Variants of a minibinder against an Imperialibacter ferredoxin subunit

The target was the ferredoxin subunit of a nitrite reductase or ring-hydroxylating dioxygenase from Imperialibacter.

Target sequence: MQWYKVFSSEQAMQNSLTMNKPVKLTAGGKTLCLVMTPKGVFAFHDACPHMRFPLHQGRVNPFGEIVCALHTYRFNMETGEEAEQRGGDLDCCPLEWREDGLYVGVA

Starting binder sequence: MSRELLETLLRALDRRRRHPETPMAELLAPLFDVHAAVMAMGPRGAEGMEILAQAWRAVLSFGGETRRALDEAEERVRRALRRL

Structure prediction before any mutation:
């Protein structure tokens, strides 16, 4: 697993992200989705497990789930679990606050 | 929560009931707009978020529970409208 710095501080993250608005980022040659929510910050691979549609084009619902724009599959961003157990789970990436910023782990 | 936002929820619930063939993405689109508006209200939006969540669960429901879920969510929204 390789670790990449994605923000240099909490302030940098707050300036770059909008609450509940997914963004795309590239780390280690992988396309990831990053979401800041009231429950925390979450990262996962951007391709939806169902049809590989970009999850950063999706939306966060009132239940704190990422919803794929193509077929409205819903995923728990903490566990990766798909709400109805139909297709496969998110590939979640660990996030780690260090003294010099926020890092994402990519396998 | 404004009358307009509550009426948006009623339309979504009605569309789910009358047109169950509607793609889920189309049914959810106005609910996401209501979500953004309620979030912008901050703490004052707490009741609106509860109403929205109930309507949202009803739109997502399936099988034998759908009619009951839609009826309950619709009544919740209409009760809120009467208090305006």
């Amino acid at each position: 697993m390789q670790w990449y710095k994605v923000f240099s501080s909490e302030q940098a993250m707050q300036n770059s992200l909008t609450m509940n608005k997914p963004v795309k980022l590239t780390a280690g040659g992988k396309t990831l989705c990053l979401v800041m929510t009231p429950k925390g910050v979450f990262a996962f691979h951007d391709a939806c497990p169902h049809m590989r549609f970009p999850l950063h084009q999706g939306r966060v619902n009132p239940f704190g789930e990422i919803v794929c724009a193509l077929h409205t599959y819903r995923f728990n961003m903490e566990t990766g679990e798909e709400a109805e157990q139909r297709g496969g789970d998110l590939d979640c990436c660990p996030l780690e606050w260090r003294e010099d910023g926020l890092y994402v782990g990519v396998a | 929560m404004s009358r307009e936002l509550l009426e948006t929820l009623l339309r979504a619930l009605d569309r789910r009931r009358r047109h169950p063939e509607t793609p889920m993405a189309e049914l959810l689109a106005p609910l996401f707009d209501v979500h953004a508006a309620v979030m912008a209200m901050g703490p004052r939006g707490a009741e609106g978020m509860e109403i929205l969540a109930q309507a949202w669960r009803a739109v997502l429901s399936f099988g034998g529970e759908t009619r009951r879920a839609l009826d309950e969510a619709e009544e919740r929204v209409r009760r809120a409208l009467r208090r305006l």

Every structure and effect reported here was computed, not measured.

The first trial changed binder Ala53 to Val in helix 3, where the alanine lay against target Phe63. With this mutation, predicted binding improved. Valine kept that contact and also reached target Pro62, probably because its branched side chain filled more of this nonpolar patch. Binder Met39 also gained a contact with target Pro38. The variant became the parent, the best design so far and the basis for further mutations.

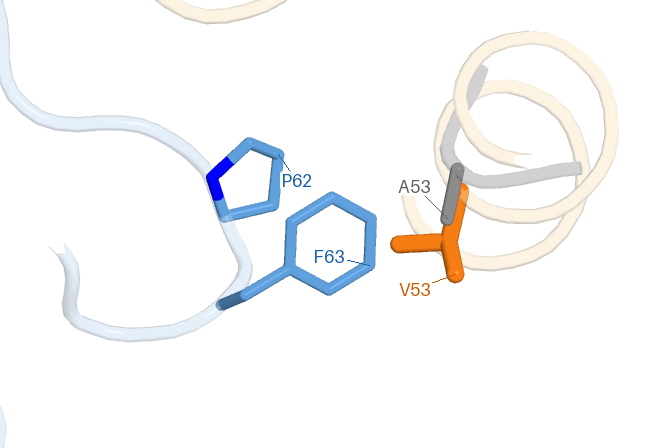
Ala53 to Val near target Pro62 and Phe63, with the old side chain gray, the new one orange and target residues blue. Each close-up shows one of several predicted models, with close polar atoms joined by dashes; a bond that most other predictions lack is treated as absent in the text.

Trial 2 changed Phe32 to Trp in binder helix 2, where the phenyl ring rested on target Arg59, Val60, Asn61 and Val67, all in strands. The mutation left a much weaker predicted binder. Tryptophan lost the Val67 contact, and binder Met39 separated from target Pro38, suggesting that the larger ring could not seat in the same way.

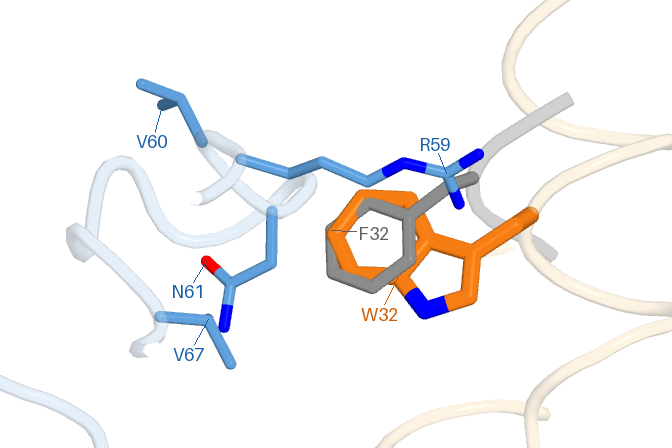
Phe32 to Trp, with target Arg59, Val60, Asn61 and Val67.

Trial 3 changed binder Arg57 to Glu, replacing a helix 3 residue that touched target Phe63. Were this mutation made, binding would be expected to suffer severely. The binder could no longer be placed reliably on the target. The charge reversal may have been responsible, but there were no dependable contacts to interpret.

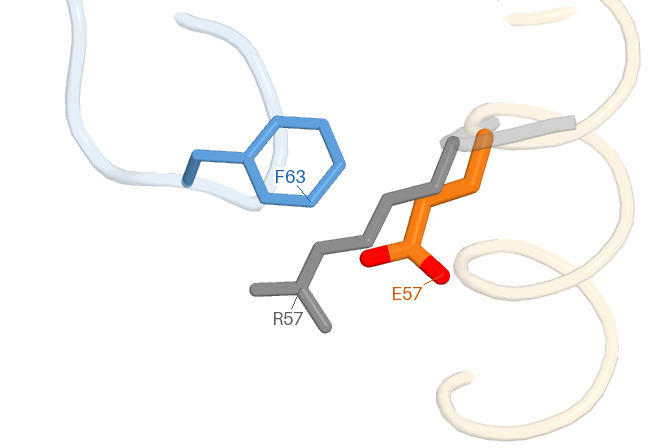
Arg57 to Glu, shown with target Phe63.

In trial 4, the mutation was Met24 to Ala in binder helix 2, where methionine only grazed target Thr72. According to the model, binding decreased sharply. Alanine nevertheless sat against Thr72, and binder Met39 lost target Pro38. These small shifts did not explain so large an effect.

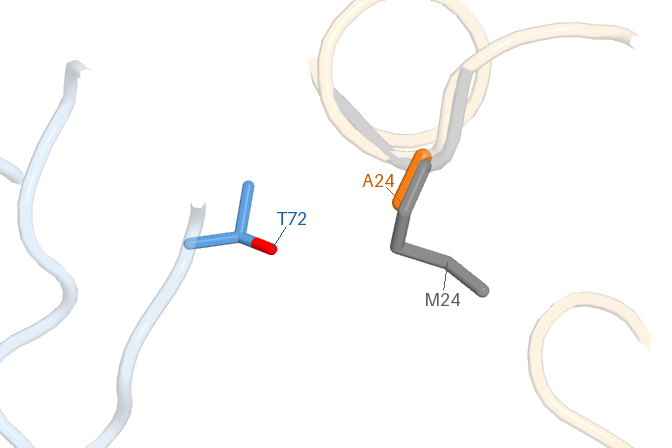
Met24 to Ala beside target Thr72.

Trial 5 changed binder Arg57 to Leu, again at the contact with target Phe63. Here, predicted binding became much worse. Leucine still touched Phe63, so nonpolar contact alone was apparently insufficient. Both this and the glutamate result were consistent with a need for arginine's length or positive charge, although no charged partner was evident.

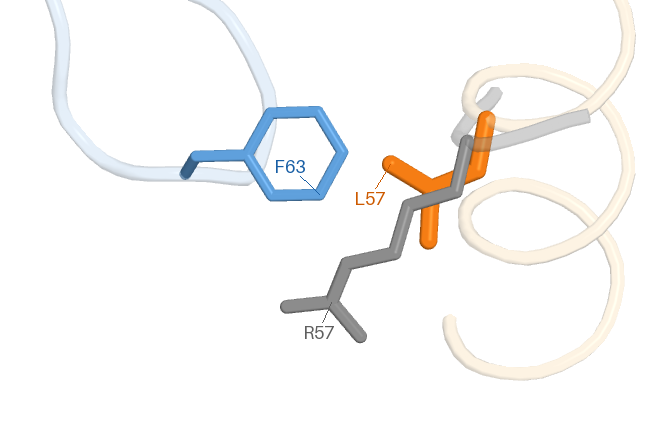
Arg57 to Leu next to target Phe63.

Trial 6 changed Trp56 to Ser in binder helix 3, where the indole spanned target Asn61, Pro62 and Phe63. This made the binder far weaker in the prediction. Serine retained only Phe63, and binder Met39 lost target Pro38. A small polar side chain probably could not replace the broad surface that tryptophan laid over this stretch.

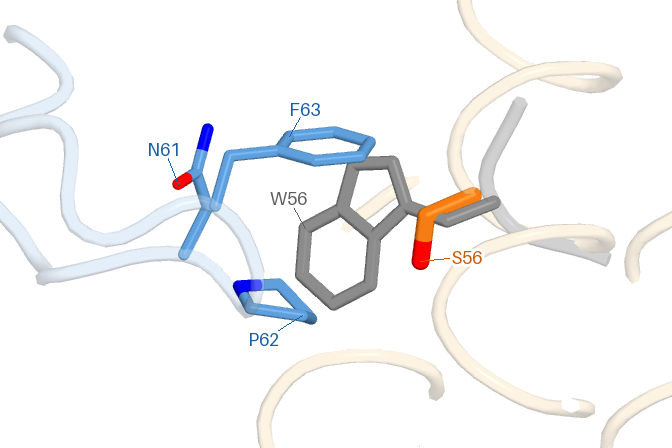
Trp56 to Ser, with target Asn61, Pro62 and Phe63.

Trial 7 changed binder Leu60 to His in helix 3, where leucine lightly brushed target Phe63 and Arg74. A binder carrying this mutation would be expected to bind much less well. Histidine kept only a marginal contact with Arg74. Its flat, polar ring may have fitted less well than leucine, though the contacts changed little for such a loss.

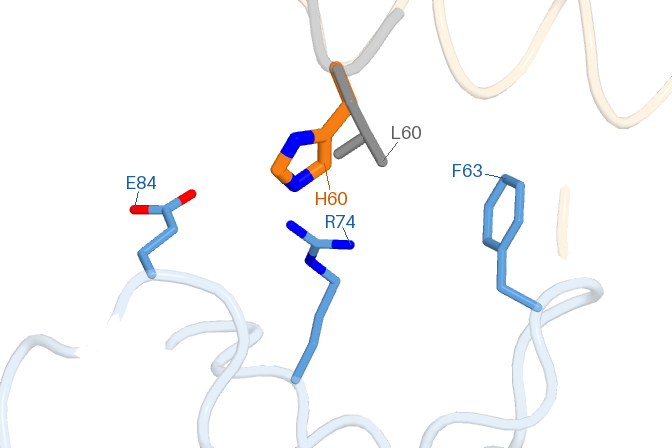
Leu60 to His, with target Phe63, Arg74 and Glu84.

In trial 8, Met39 to Glu replaced the binder helix 2 residue that lay on target Pro38. The model indicated a large decrease in binding. Glutamate formed a hydrogen bond to target Asn20 but left Pro38, and binder Phe32 lost target Val60. The new bond probably did not repay the lost nonpolar contact and the cost of partly shielding a charge from water.

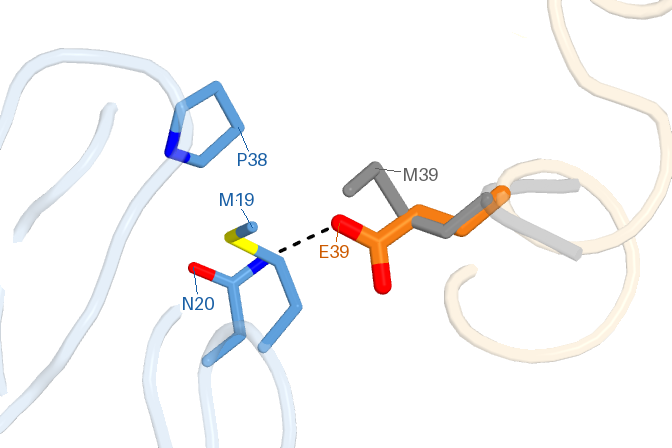
Met39 to Glu near target Met19, Asn20 and Pro38.

Trial 9 changed binder Phe32 to Tyr, adding a hydroxyl to the ring that met target Arg59, Val60, Asn61 and Val67. In this case, computed binding worsened greatly. Tyrosine lost both valines, and binder Met39 lost target Pro38. As with tryptophan, the site appeared to resist a larger, more polar ring.

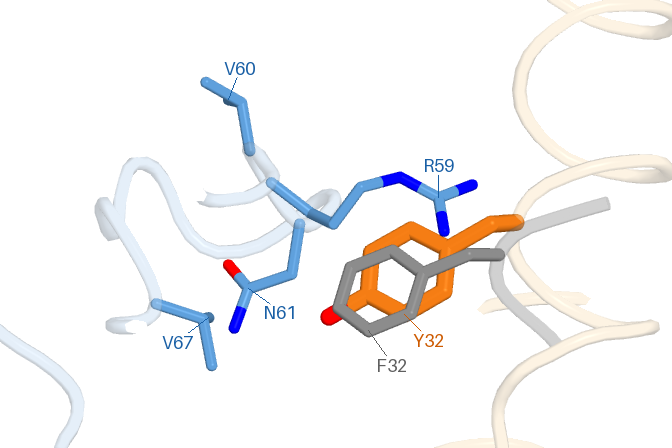
Phe32 to Tyr, with target Arg59, Val60, Asn61 and Val67.

Trial 10 changed binder Met39 to Trp at the contact with target Pro38. The result was a far weaker predicted binder. Tryptophan kept Pro38 and added target Met19, so the contacts did not account for the loss. Together with the glutamate result, this suggested a preference for a slender, flexible, nonpolar side chain.

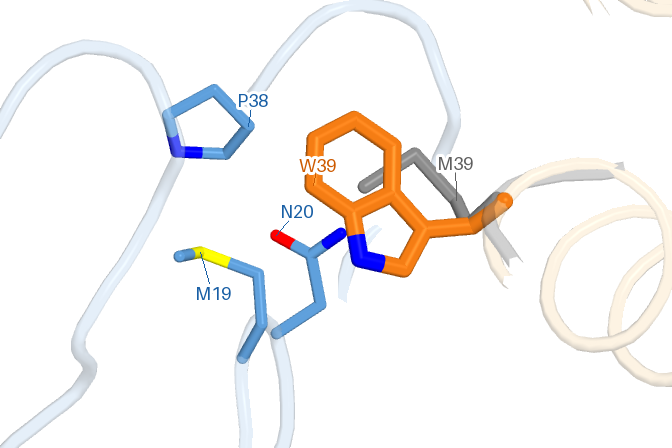
Met39 to Trp near target Met19, Asn20 and Pro38.

In trial 11, binder Phe32 to Leu removed the aromatic ring from its place on target Arg59, Val60, Asn61 and Val67. If the mutation were made, binding would be badly compromised, according to the prediction. No reliable arrangement of the complex emerged. Since smaller and larger replacements had all fared poorly, the site probably depended on the particular size and flat shape of phenylalanine.

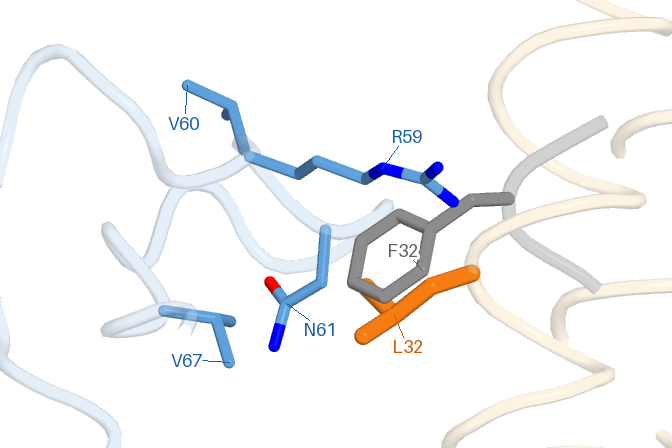
Phe32 to Leu, shown with target Arg59, Val60, Asn61 and Val67.

Trial 12 changed Ala29 to Glu in binder helix 2, where alanine had no consistent contact with the target. In the model, the mutation increased binding. Glutamate formed a salt bridge with target Arg59, which presumably outweighed the loss of contact between binder Phe32 and target Val60. This variant, carrying Val53 and Glu29, became the parent.

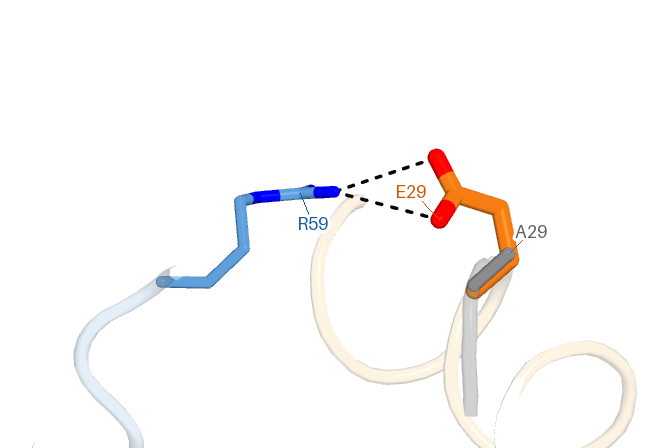
Ala29 to Glu beside target Arg59.

Trial 13 changed binder Leu60 to Met; in the current parent, the leucine rested against target Arg74. With methionine, predicted binding got worse. The new side chain only skimmed Arg74, and binder Val53 lost target Pro62. Hydrophobicity alone seemed insufficient, and leucine's branched shape may have helped to seat helix 3.

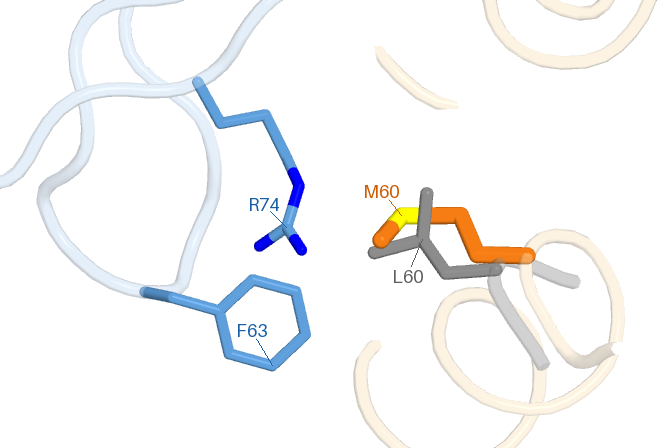
Leu60 to Met, with target Phe63 and Arg74.

Trial 14 changed Phe62 to Lys in a binder loop, where phenylalanine made no lasting contact with the target. The mutation yielded a stronger predicted binder. Lysine formed a salt bridge with target Glu84, although it also lay near the positive charge of target Arg86. The attraction apparently exceeded the repulsion. Lys62 joined Val53 and Glu29 in the new parent.

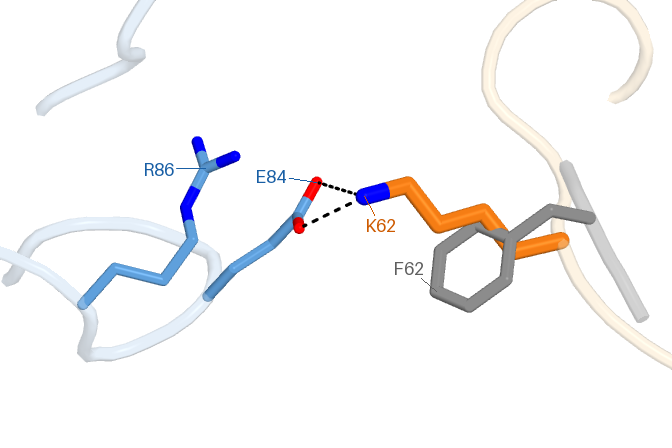
Phe62 to Lys near target Glu84 and Arg86.

In trial 15, binder Leu60 to Asp placed a negative charge where leucine had touched target Arg74. Were it introduced, binding would be expected to fall steeply. Aspartate made no persistent contact, even with the arginine. Binder Leu28 also lost target Thr72, and binder Val53 lost target Pro62. Aspartate was probably too short and polar for a position where histidine and methionine had also failed to match leucine.

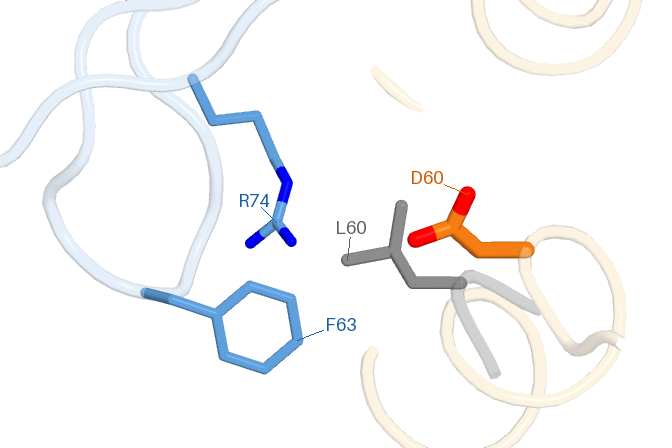
Leu60 to Asp, with target Phe63 and Arg74.

Trial 16 changed His35 to Asn in binder helix 2, where histidine lay against target Asn61 and Pro62. According to the model, this greatly decreased binding. Asparagine held only Pro62, and binder Met39 lost target Pro38. The shorter side chain probably lacked the reach to cover both of histidine's partners.

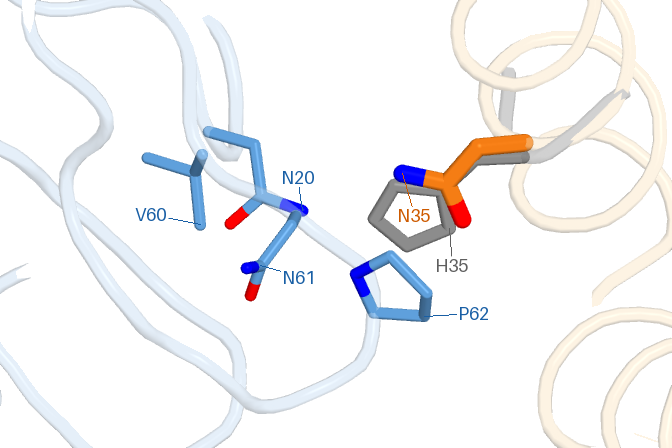
His35 to Asn, with target Asn20, Val60, Asn61 and Pro62.

Trial 17 changed binder His35 to Gln at the same contacts with target Asn61 and Pro62. For this mutation, predicted binding stayed about where it was. Glutamine kept both contacts and formed a hydrogen bond to the backbone of target Val60, as histidine had in the starting design, while binder Met39 lost target Pro38. Being one methylene longer than asparagine, it probably matched histidine's reach. The parent was retained.

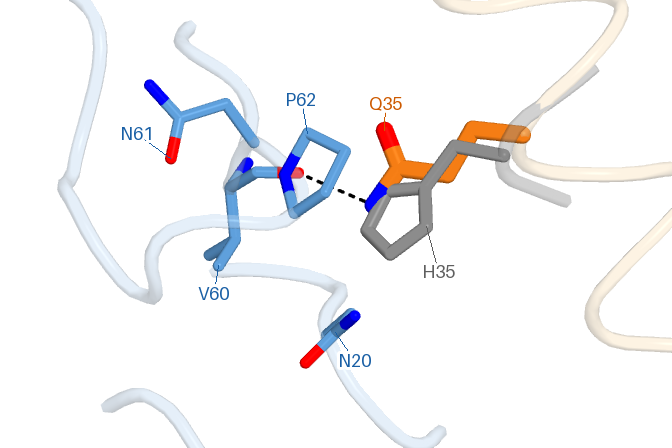
His35 to Gln, with target Asn20, Val60, Asn61 and Pro62.

Trial 18 changed binder Glu29 to Trp, replacing the salt-bridge partner of target Arg59. This left the binder weaker in the prediction. Tryptophan lay against target Arg59 and Ala69, binder Asp33 took up a salt bridge with Arg59, and binder Phe32 regained target Val60. However, binder Met39 and Leu60 lost target Pro38 and Arg74, respectively. The bulky ring may have shifted the binder, at a cost the substitute salt bridge did not cover.

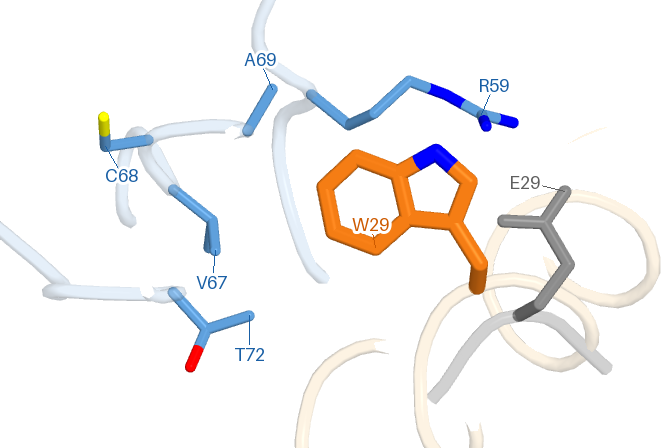
Glu29 to Trp, with target Arg59, Val67, Cys68, Ala69 and Thr72.

The best design overall was the parent from trial 14, combining Ala53 to Val, Ala29 to Glu and Phe62 to Lys. It was predicted to bind far better than the starting design, and its interface was modelled with confidence.

Final binder sequence: MSRELLETLLRALDRRRRHPETPMAELLEPLFDVHAAVMAMGPRGAEGMEILVQAWRAVLSKGGETRRALDEAEERVRRALRRL

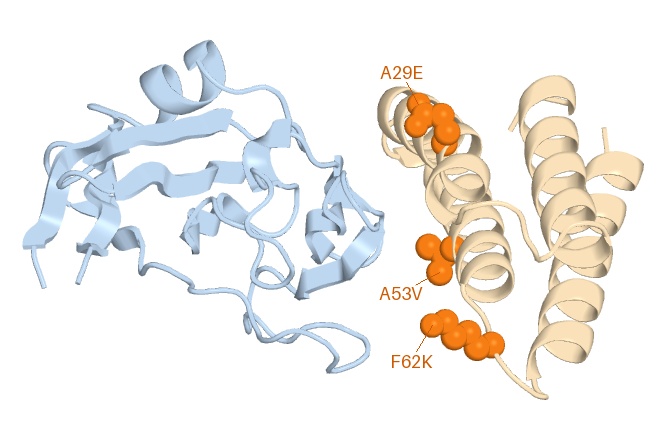
The final complex, with the target pale blue, the binder pale orange and side chains that differ from the start as orange spheres.

Taken together, the predictions favored a binder that fitted closely over the target stretch from Arg59 to Phe63. On binder helix 2, this meant phenylalanine at position 32 and histidine or glutamine at 35. On helix 3, it meant valine rather than alanine at 53, tryptophan at 56 and arginine at 57. Around this center, the predictions favored methionine at binder positions 24 and 39, near target Thr72 and Pro38, and leucine at 60 against target Arg74. They also favored complementary charges at previously unengaged binder positions, with Glu29 facing target Arg59 and Lys62 facing target Glu84. The binder changes they disfavored were resizing the side chain at 32, shortening those at 24, 35 or 56, adding bulk or negative charge at 39, placing a large aromatic ring at 29, and replacing Arg57 or Leu60, even with a nonpolar residue.